# Reshaping an antibody against a DUF1904 protein

Our target is a DUF1904 domain-containing protein from Clostridiaceae.

Target sequence: MLTISLHFPRCSGHERKNRLIKSIVFRVAGRFSLPDQDVRVIFYESEFRSDMEPNLGDFIHIDVVSCPPLVLEEKKALAEILKDEINIFSGTKVDDVSIFIMNSDCESFFE

Starting antibody Fv, numbered sequentially along each chain: VH: QITLKESGPTLVKPTQTLTLTCTVSGFSLTSYNVHWIRQPPGKALEWLGVINARDIKLYNAAFMSRLTITKDNSKNQVVLTMNNMDPVDTATYYCARQGFATNVFEYWGQGTLVTVSS VL: DIQMTQSPSSLSASVGDRVTITCKASQDIYKYLAWYQQKPGKAPKLLIYDASKRNTGVPDRFSGSGYGTDFTFTISSLQPEDIATYFCQQGIRTPFTFGQGTKLEIK

A model of the two together, with the target as the first chain:
């Protein structure tokens, strides 16, 4: 089970958001040998952010929770996938992307 | 240098179990996924399944009832077991390494032809 | 499963010719298409991934394009060593599936 929370500033484009979510689900599921339903992606938009100051670049933040744990090389691969998908979504290279990948045991996952 | 090599029997009788071993070098099975892919003579490649760095397995539904993939990280080996072999399973069997952040097969073994006949 | 259909199934061309092979997916695979070269008796070799990115060490004469369901592979100037069968592969979801191949011969 991988849950991926994408935190963006407010932005438009329903179709490109849906494409981003689906691309992440498919690419991550294929990379980690998971069924598609075991990868959950949520797109969040917010107006109240620490980057609201004029002339500061917007950042994009991503939280990932994985059970069972990912090894370091898997975390690196996931970060590369997510950054590539963010660049495709944005139409340009985005320099200010932060990603936390948190490992959990599956006993902590409840449905 | 990254290498993969398939080894095992080249002739199997119908109903017998096939066991193939993929021996890898130049990378760790704790970091990369290894897939099994076969090619029947004159036909398209068929994806059989994968084992990932965390020992999670995913099989093609067409084969999953008789297919098992295992690995031993310390021996650098990935093992394919396929039960109840039939003449239609005659193919060249490959192991392949998935890309680091892609769903493509960057490195392939040389392949081993497995013939299923009486 | 996603079906991959290549066209043509075989072709013959002269050295120096531009060669084009097409691949159609039965559903949207976005950019996640790879092209492989397979010489007789050998394993496939990855040439192109993500529709248009050349793998390391692949000569510039090999290129790819496309998005969605329709993809094109091109050899800009055919060389004698390019005699092979070429396959596409979708990389968006399991089971990963391959085109039936295009056999390329030199006149």
């Amino acid at each position: 089970m991988l849950t991926i929370s994408l935190h963006f500033p407010r932005c438009s484009g329903h179709e490109r958001k849906n494409r981003l979510i689906k691309s992440i689900v498919f690419r991550v599921a294929g990379r980690f040998s998971l069924p598609d339903q075991d990868v959950r992606v949520i797109f969040y938009e917010s107006e109240f952010r620490s980057d609201m100051e004029p002339n500061l670049g917007d950042f994009i933040h991503i939280d990932v929770v994985s059970c069972p744990p990912l090894v370091l090389e898997e975390k690196k691969a996931l970060a590369e996938i997510l950054k590539d998908e963010i660049n495709i979504f944005s139409g340009t290279k985005v320099d200010d992307v932060s990603i936390f990948i948190m490992n959990s045991d599956c006993e902590s996952f409840f449905e | 240098q990254i290498t993969l090599k398939e080894s095992g029997p080249t002739l199997v009788k119908p109903t017998q179990t096939l066991t193939l071993t993929c021996t890898v070098s130049g990378f760790s099975l704790t970091s990369y996924n290894v897939h099994w892919i076969r090619q029947p003579p004159g036909k398209a490649l068929e994806w059989l399944g994968v084992i990932n760095a965390r020992d999670i397995k995913l099989y093609n539904a067409a084969f999953m009832s008789r297919l098992t993939i295992t690995k031993d990280n310390s021996k650098n080996q990935v093992v394919l077991t396929m039960n109840n072999m039939d003449p239609v399973d005659t193919a060249t069997y490959y192991c392949a390494r998935q890309g680091f952040a892609t769903n493509v097969f960057e490195y392939w073994g040389q392949g081993t032809l497995v013939t299923v006949s009486s | 499963d996603i079906q991959m259909t290549q066209s043509p199934s075989s072709l013959s061309a002269s050295v120096g010719d531009r060669v084009t092979i097409t691949c159609k997916a039965s559903q949207d695979i976005y950019k996640y298409l790879a092209w492989y070269q397979q010489k007789p008796g050998k394993a496939p070799k990855l040439l192109i991934y993500d529709a248009s990115k050349r793998n390391t060490g692949v000569p510039d004469r090999f290129s790819g394009s496309g998005y969605g369901t329709d993809f094109t592979f091109t050899i800009s100037s055919l060389q004698p060593e390019d005699i092979a069968t070429y396959f596409c592969q979708q990389g968006i979801r399991t089971p990963f599936t391959f085109g039936q191949g295009t056999k390329l011969e030199i006149k």

Every structure and binding effect here is a computed prediction, not an experimental finding.

## Heavy-chain T30L, V50R and F100D

Our first template is the starting antibody. Heavy-chain T30 and V50 graze target V71 and S33 respectively, while heavy-chain F100 rests against target E73, K76 and A77.

After these swaps, the antibody is predicted to bind far more loosely. No reliable complex emerges. Aspartate probably suits this acidic neighborhood poorly, though any of the swaps could contribute.

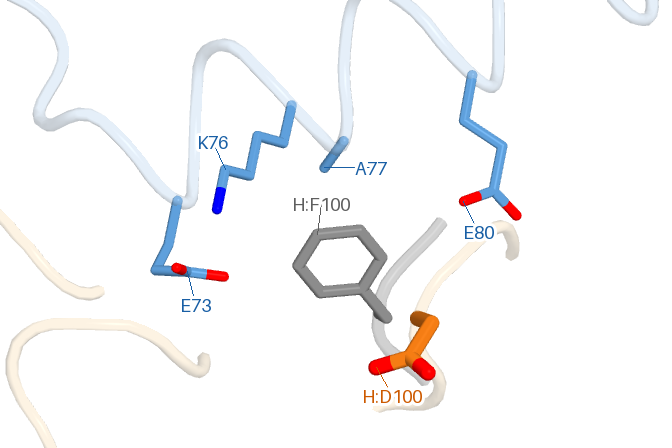
Heavy-chain F100D, overlaid on the template's pose, with the old side chain gray, the new orange, and target E73, K76, A77 and E80 blue. The close-ups each come from a single predicted structure, whose polar contacts are dashed; the text goes by what most predictions agree on, which may be fewer bonds.

## Heavy-chain R54G and G99E

Heavy-chain R54 forms a salt bridge with target E74 and a hydrogen bond with the backbone of target P68. Heavy-chain G99 brushes target R31.

Set against the template, this mutant's predicted affinity comes out far behind. Its placement is uncertain, but glycine cannot replace arginine's charge, and glutamate may crowd the CDR-H3 loop.

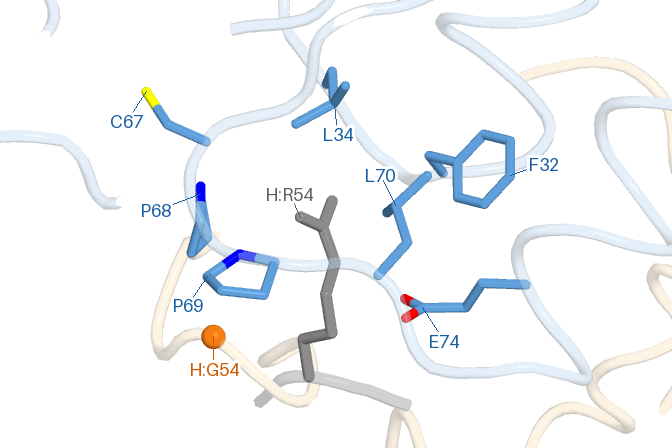
Heavy-chain R54G beside target P68, L70 and E74.

## Heavy-chain R54S and F100L

Here we change both the arginine paired with target E74 and the ring lying on target A77.

The pair is worth a look, because it is predicted to impair binding severely. No dependable structure results; plausibly two anchors weaken together.

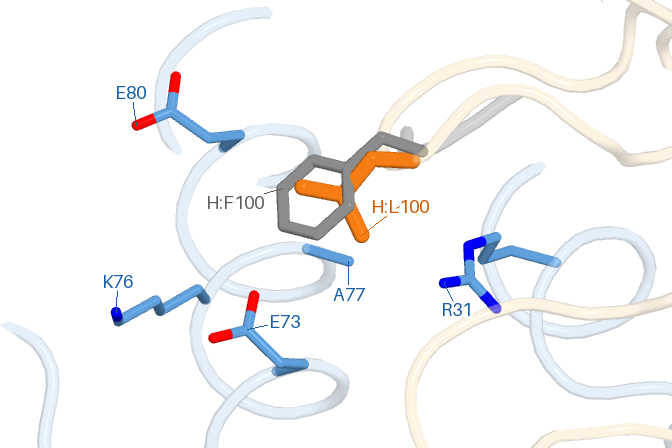
Heavy-chain F100L beside target E73, K76 and A77.

## Heavy-chain R54Y, F100L and N103Y

Those positions are now joined by heavy-chain N103, which touches target G30 and hydrogen-bonds to the backbone of target R31.

As a result of these swaps, much predicted affinity is lost. Without a trustworthy complex, we can only suspect lost charge pairing and poor fit.

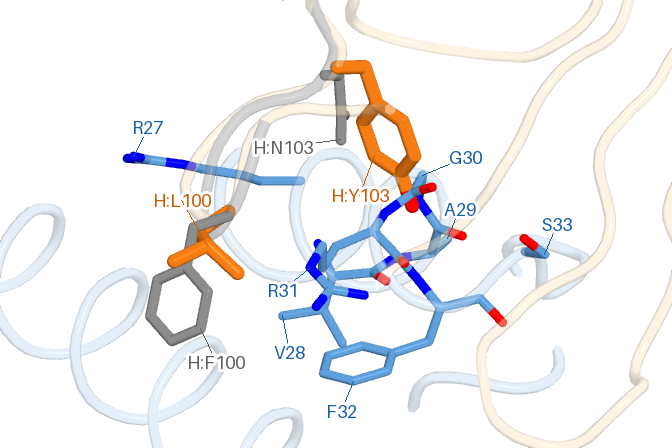
Heavy-chain N103Y and F100L, overlaid on the template's pose, near target G30 and R31.

## Heavy-chain N52S and A101I, light-chain Y30F

Heavy-chain N52 hydrogen-bonds to the backbone of target F32, heavy-chain A101 meets target E80, and light-chain Y30 leans on target K22 and S23.

After these swaps, the antibody is predicted to bind more loosely. Isoleucine additionally reaches target A77 and I81, and phenylalanine target R19. But serine drops the backbone bond, and contacts with target E73 disappear, perhaps outweighing those additions.

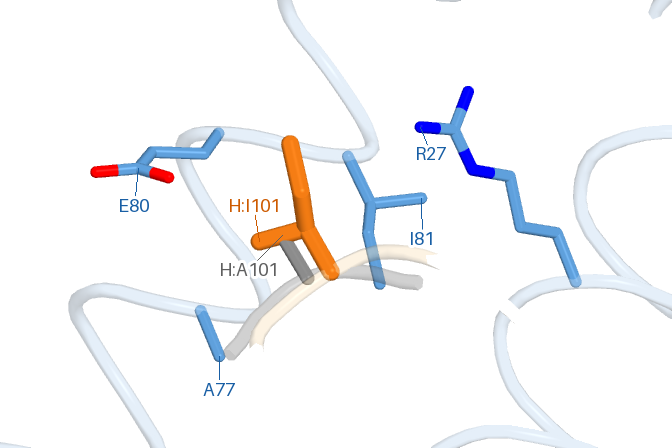
Heavy-chain A101I beside target A77, E80 and I81.

## Heavy-chain T30R and G99A

Both old residues only skim the surface, the threonine at target V71 and the glycine at target R31.

The mutant's computed affinity comes out behind the template's. The contacts are unchanged and don't explain why.

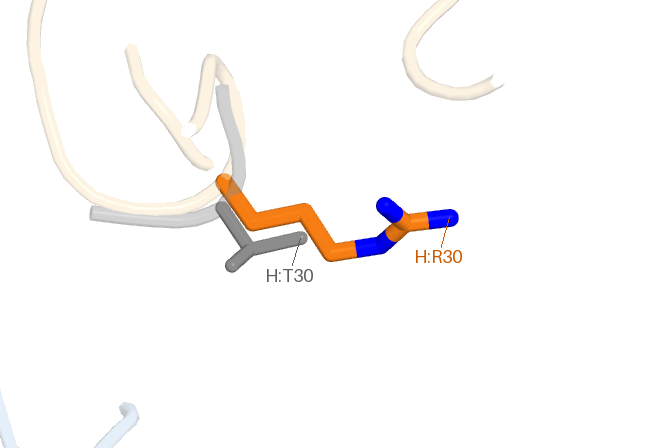
Heavy-chain T30R, with no target residue close enough to draw.

## Heavy-chain V50N, light-chain K31R

Heavy-chain V50 hardly reaches target S33. Light-chain K31 pairs with target D84, near the positively charged target R27.

These swaps deserve a look, because they improve predicted binding. Asparagine hydrogen-bonds to target S33, while arginine bridges target D84 and E85, probably helped by its broad charged tip. Either could be responsible, and this mutant becomes the template.

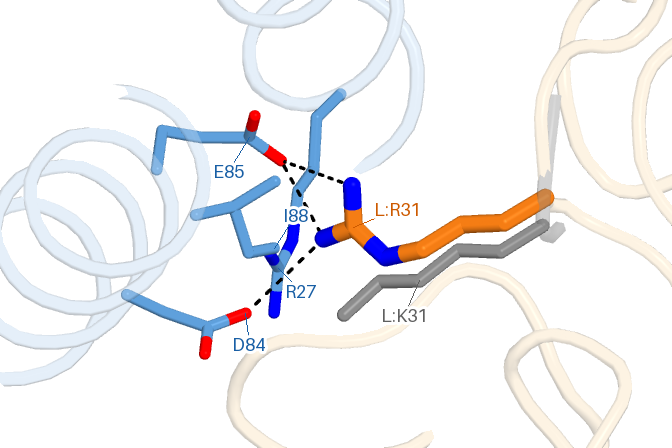
Light-chain K31R beside target R27, D84 and E85.

## Heavy-chain N52H, light-chain Y30Q and R93K

Heavy-chain N52 holds the backbone of target F32, while light-chain Y30 and R93 both touch target F26.

With these swaps, a great deal of modelled affinity is lost. Histidine bonds to target E74 instead, glutamine keeps only target S23, and lysine pairs with target D36. The new polar contacts apparently cannot replace the backbone bond and aromatic packing.

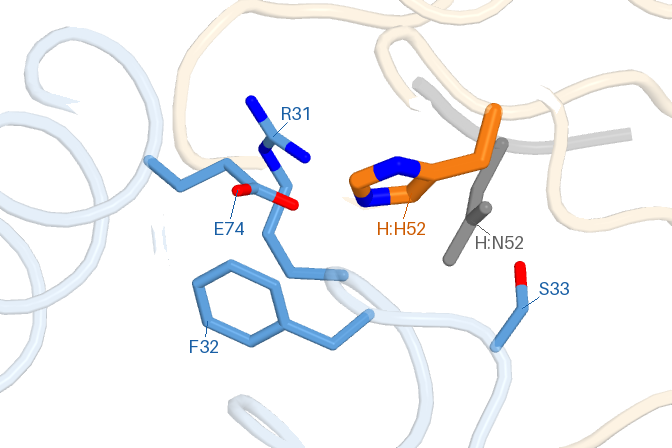
Heavy-chain N52H beside target F32, S33 and E74.

## Heavy-chain F100M, light-chain I92A

In this template, heavy-chain F100 covers target K76 and A77, and light-chain I92 meets target F26.

After both swaps, binding is expected to be looser. Methionine loses target K76, while alanine still touches target F26. Both probably bury less surface.

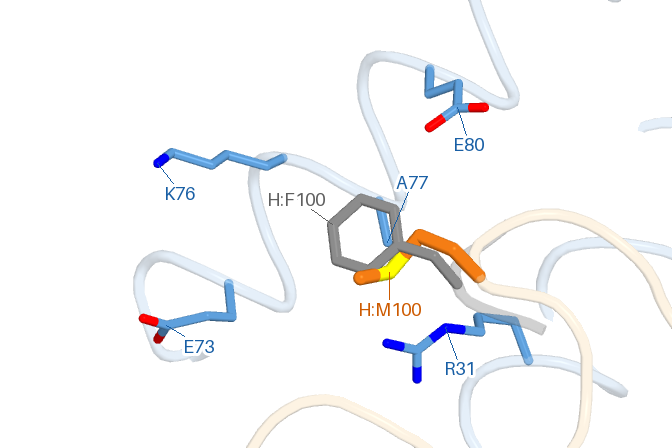
Heavy-chain F100M beside target K76 and A77.

## Heavy-chain N50V, I56R and Q98N

Heavy-chain N50 and I56 both contact target S33, and heavy-chain Q98 hydrogen-bonds to the backbone of target G30.

Against the template, predicted affinity comes out ahead. The new arginine lies against target P35 and forms a salt bridge with target D38, and heavy-chain Y32 now engages target R31 and E73. These gains may outweigh the lost hydrogen bonds, including those to target S33 and G30. We carry all three swaps forward.

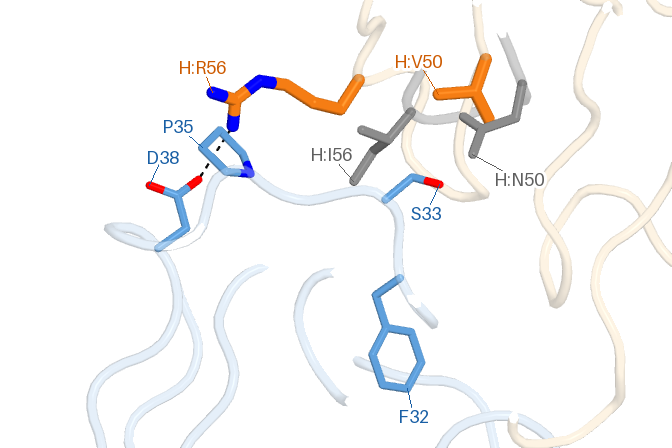
Heavy-chain I56R and N50V beside target S33, P35 and D38.

## Heavy-chain T102S, light-chain R31Y

Heavy-chain T102 grazes target R31, and light-chain R31 pairs with target E85.

This mutant merits attention, because it impairs predicted binding. Tyrosine hydrogen-bonds to target R27 and E85, but a neutral ring may be a poor substitute for the salt bridge.

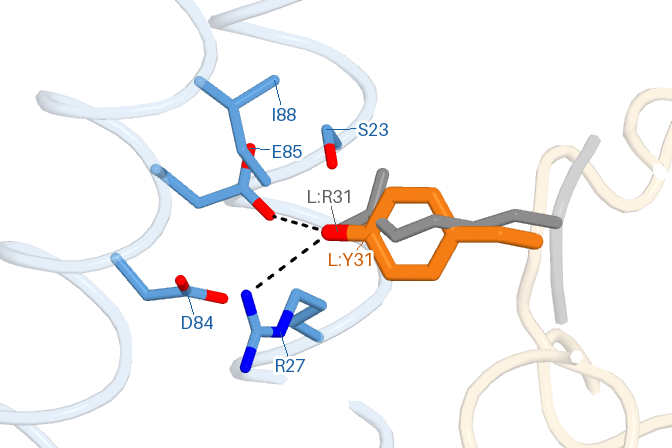
Light-chain R31Y beside target R27, E85 and I88.

## Heavy-chain N33S and L58D

Heavy-chain N33 hydrogen-bonds to target S33 and the backbone of target R31. Heavy-chain L58 also touches target S33.

As a result of these swaps, predicted affinity is gained. Serine keeps the bond to target S33, and aspartate makes no lasting contact. Heavy-chain R56 trades target D38 for target L34 and the backbone of target S33, so the swaps may let it settle against this loop. This is our new template.

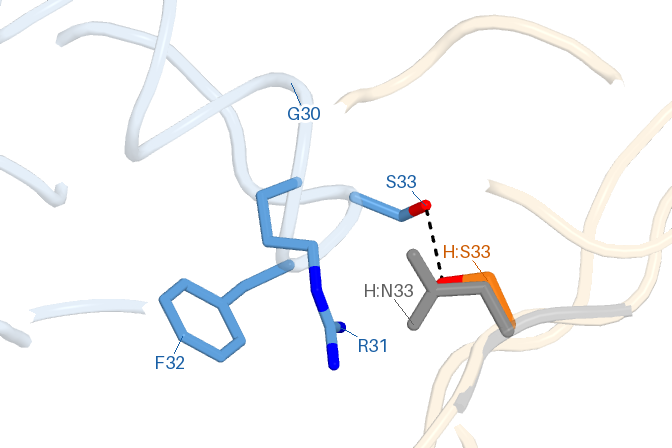
Heavy-chain N33S beside target R31 and S33.

## Heavy-chain N98S and A101F

Heavy-chain N98 brushes target R31, and heavy-chain A101 sits against target E80.

After these swaps, the antibody is expected to bind much more loosely. No convincing complex forms; perhaps the ring is too bulky beside the target helix.

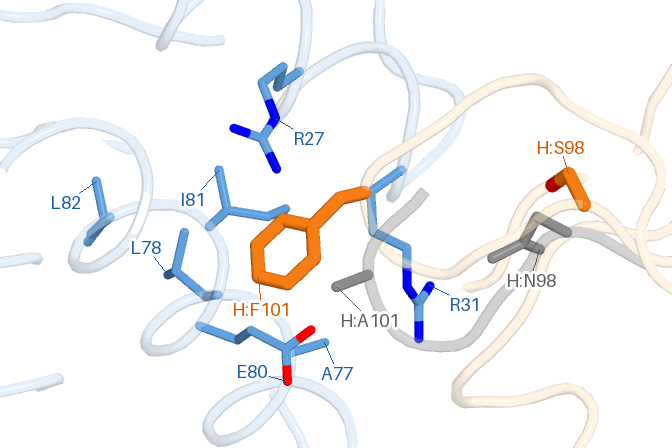
Heavy-chain A101F and N98S, overlaid on the template's pose, near target R31, E80 and I81.

## Heavy-chain N52T and A101F, light-chain T94P

Heavy-chain N52 bonds to the backbone of target F32 and S33, heavy-chain A101 meets target E80, and light-chain T94 has no stable partner on the target.

This mutant's expected affinity comes out far behind. Phenylalanine adds target A77 and I81, but threonine loses the backbone bonds. Extra packing again seems insufficient, and proline may also distort its loop.

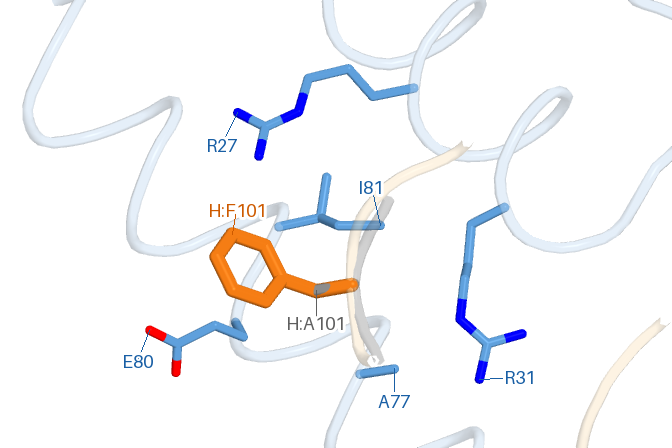
Heavy-chain A101F beside target A77, E80 and I81.

## Heavy-chain F100V, light-chain Y30L

Heavy-chain F100 now spans target E73, K76, A77 and E80, and light-chain Y30 touches target F26.

The pair is instructive, because it weakens modelled binding. Valine keeps only its backbone bond to target R31, and leucine merely skims target S23. Both probably lack the rings' reach.

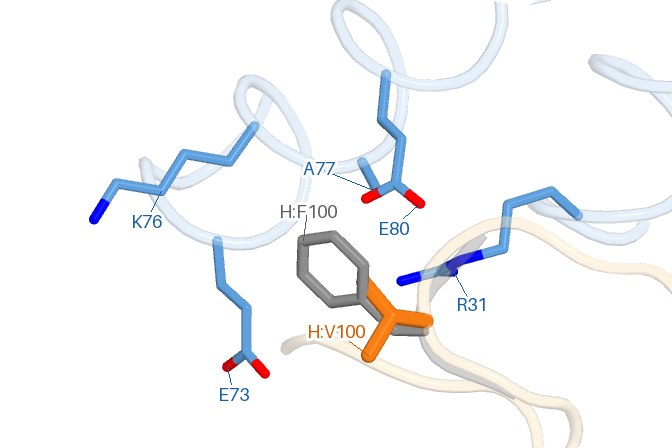
Heavy-chain F100V beside target E73, K76, A77 and E80.

## Heavy-chain S31K and R54G, light-chain Y30S

Heavy-chain S31 contacts target R31 and E73, heavy-chain R54 pairs with target E74, and light-chain Y30 meets target F26.

Through these swaps, much computed affinity is lost. Lysine retains only target E73, glycine and serine make little contact, and heavy-chain Y32 disengages. Heavy-chain R56 takes over target E74, apparently without making up the difference.

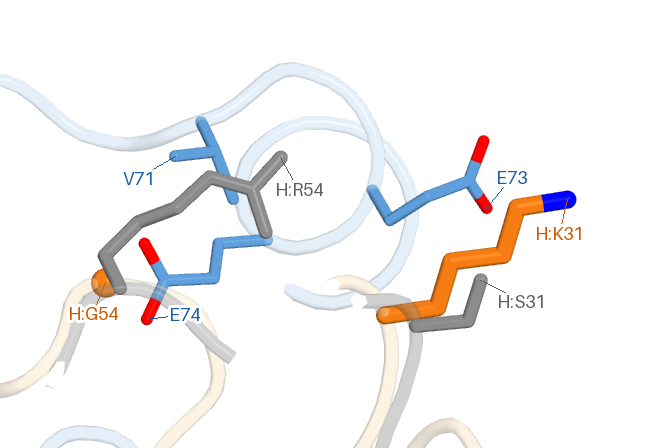
Heavy-chain R54G and S31K, with the template overlaid on the new pose, near target V71, E73 and E74.

## Heavy-chain G99R, light-chain Y30N

The glycine lies at the edge of target R31, and the tyrosine rests on target F26.

After these swaps, predicted binding is far looser, with no reliable placement. The new arginine may crowd or repel target R31, and asparagine offers no ring.

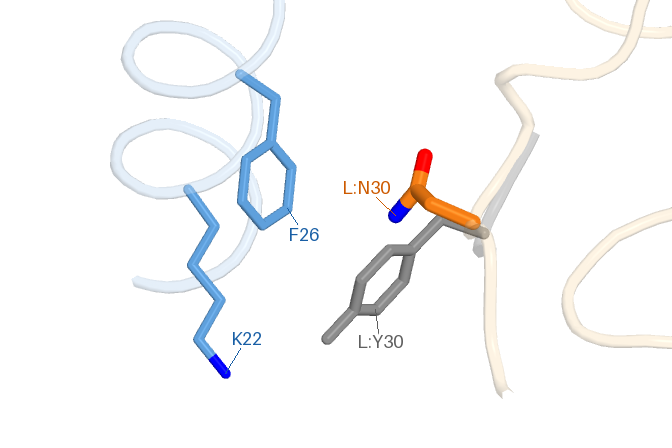
Light-chain Y30N, overlaid on the template's pose, near target K22 and F26.

## Heavy-chain S31D, S33N and F100Y

Heavy-chain S31 touches target E73, heavy-chain S33 bonds to target S33, and heavy-chain F100 lines the helix around target A77.

Predicted affinity comes out far behind the template's. Tyrosine keeps the ring's contacts and bonds to the backbone of target A77, while asparagine switches to the backbone of target R31. Aspartate sits near target E73, so repulsion is a plausible cause, though not an isolated one.

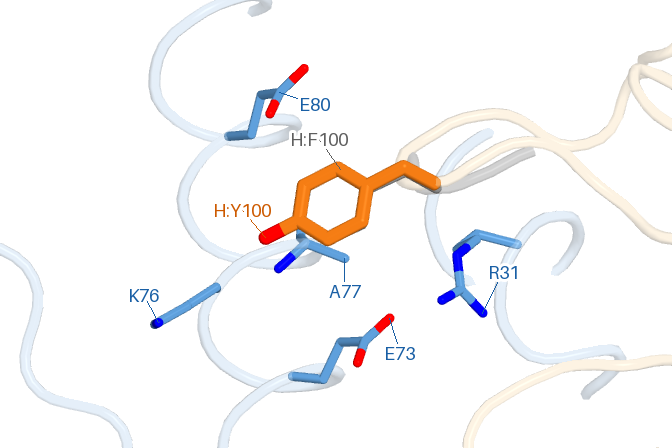
Heavy-chain F100Y beside target E73, A77 and E80.

## The final design

The best design carries heavy-chain N33S, I56R, L58D and Q98N with light-chain K31R, and is predicted to bind far better than the starting antibody.

Final sequence: VH: QITLKESGPTLVKPTQTLTLTCTVSGFSLTSYSVHWIRQPPGKALEWLGVINARDRKDYNAAFMSRLTITKDNSKNQVVLTMNNMDPVDTATYYCARNGFATNVFEYWGQGTLVTVSS VL: DIQMTQSPSSLSASVGDRVTITCKASQDIYRYLAWYQQKPGKAPKLLIYDASKRNTGVPDRFSGSGYGTDFTFTISSLQPEDIATYFCQQGIRTPFTFGQGTKLEIK

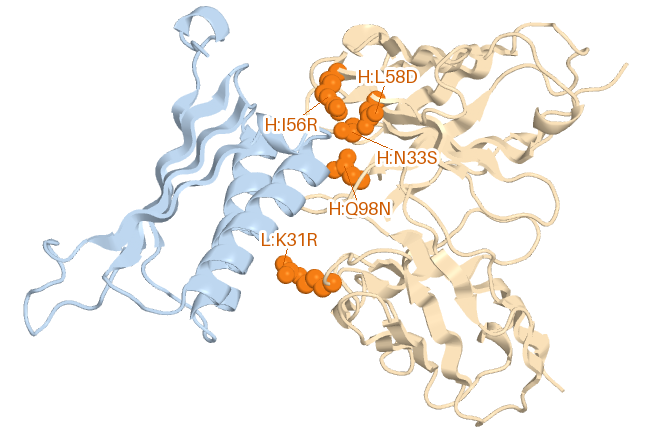
The final complex, with the target pale blue, the antibody pale orange and side chains that differ from the start as orange spheres.

## What this target wants

Because every mutant combines swaps, these preferences are inferences. On the heavy chain, the predictions favor phenylalanine at 100 against the target helix from E73 to E80, and arginine at 54 beside target E74. For the target loop around S33, they favor hydrogen bonding from heavy-chain S33, N52 and R56, in the company of heavy-chain D58 and N98. On the light chain, they favor arginine at 31 near target E85, and substantial side chains such as light-chain Y30, Y32 and I92 around target F26.

They argue against enlarging heavy-chain G99 or A101, shrinking heavy-chain F100, or putting a charge at heavy-chain 31 beside target E73. Above all, they favor preserving these anchors, since added contacts alone often fail to improve predicted binding.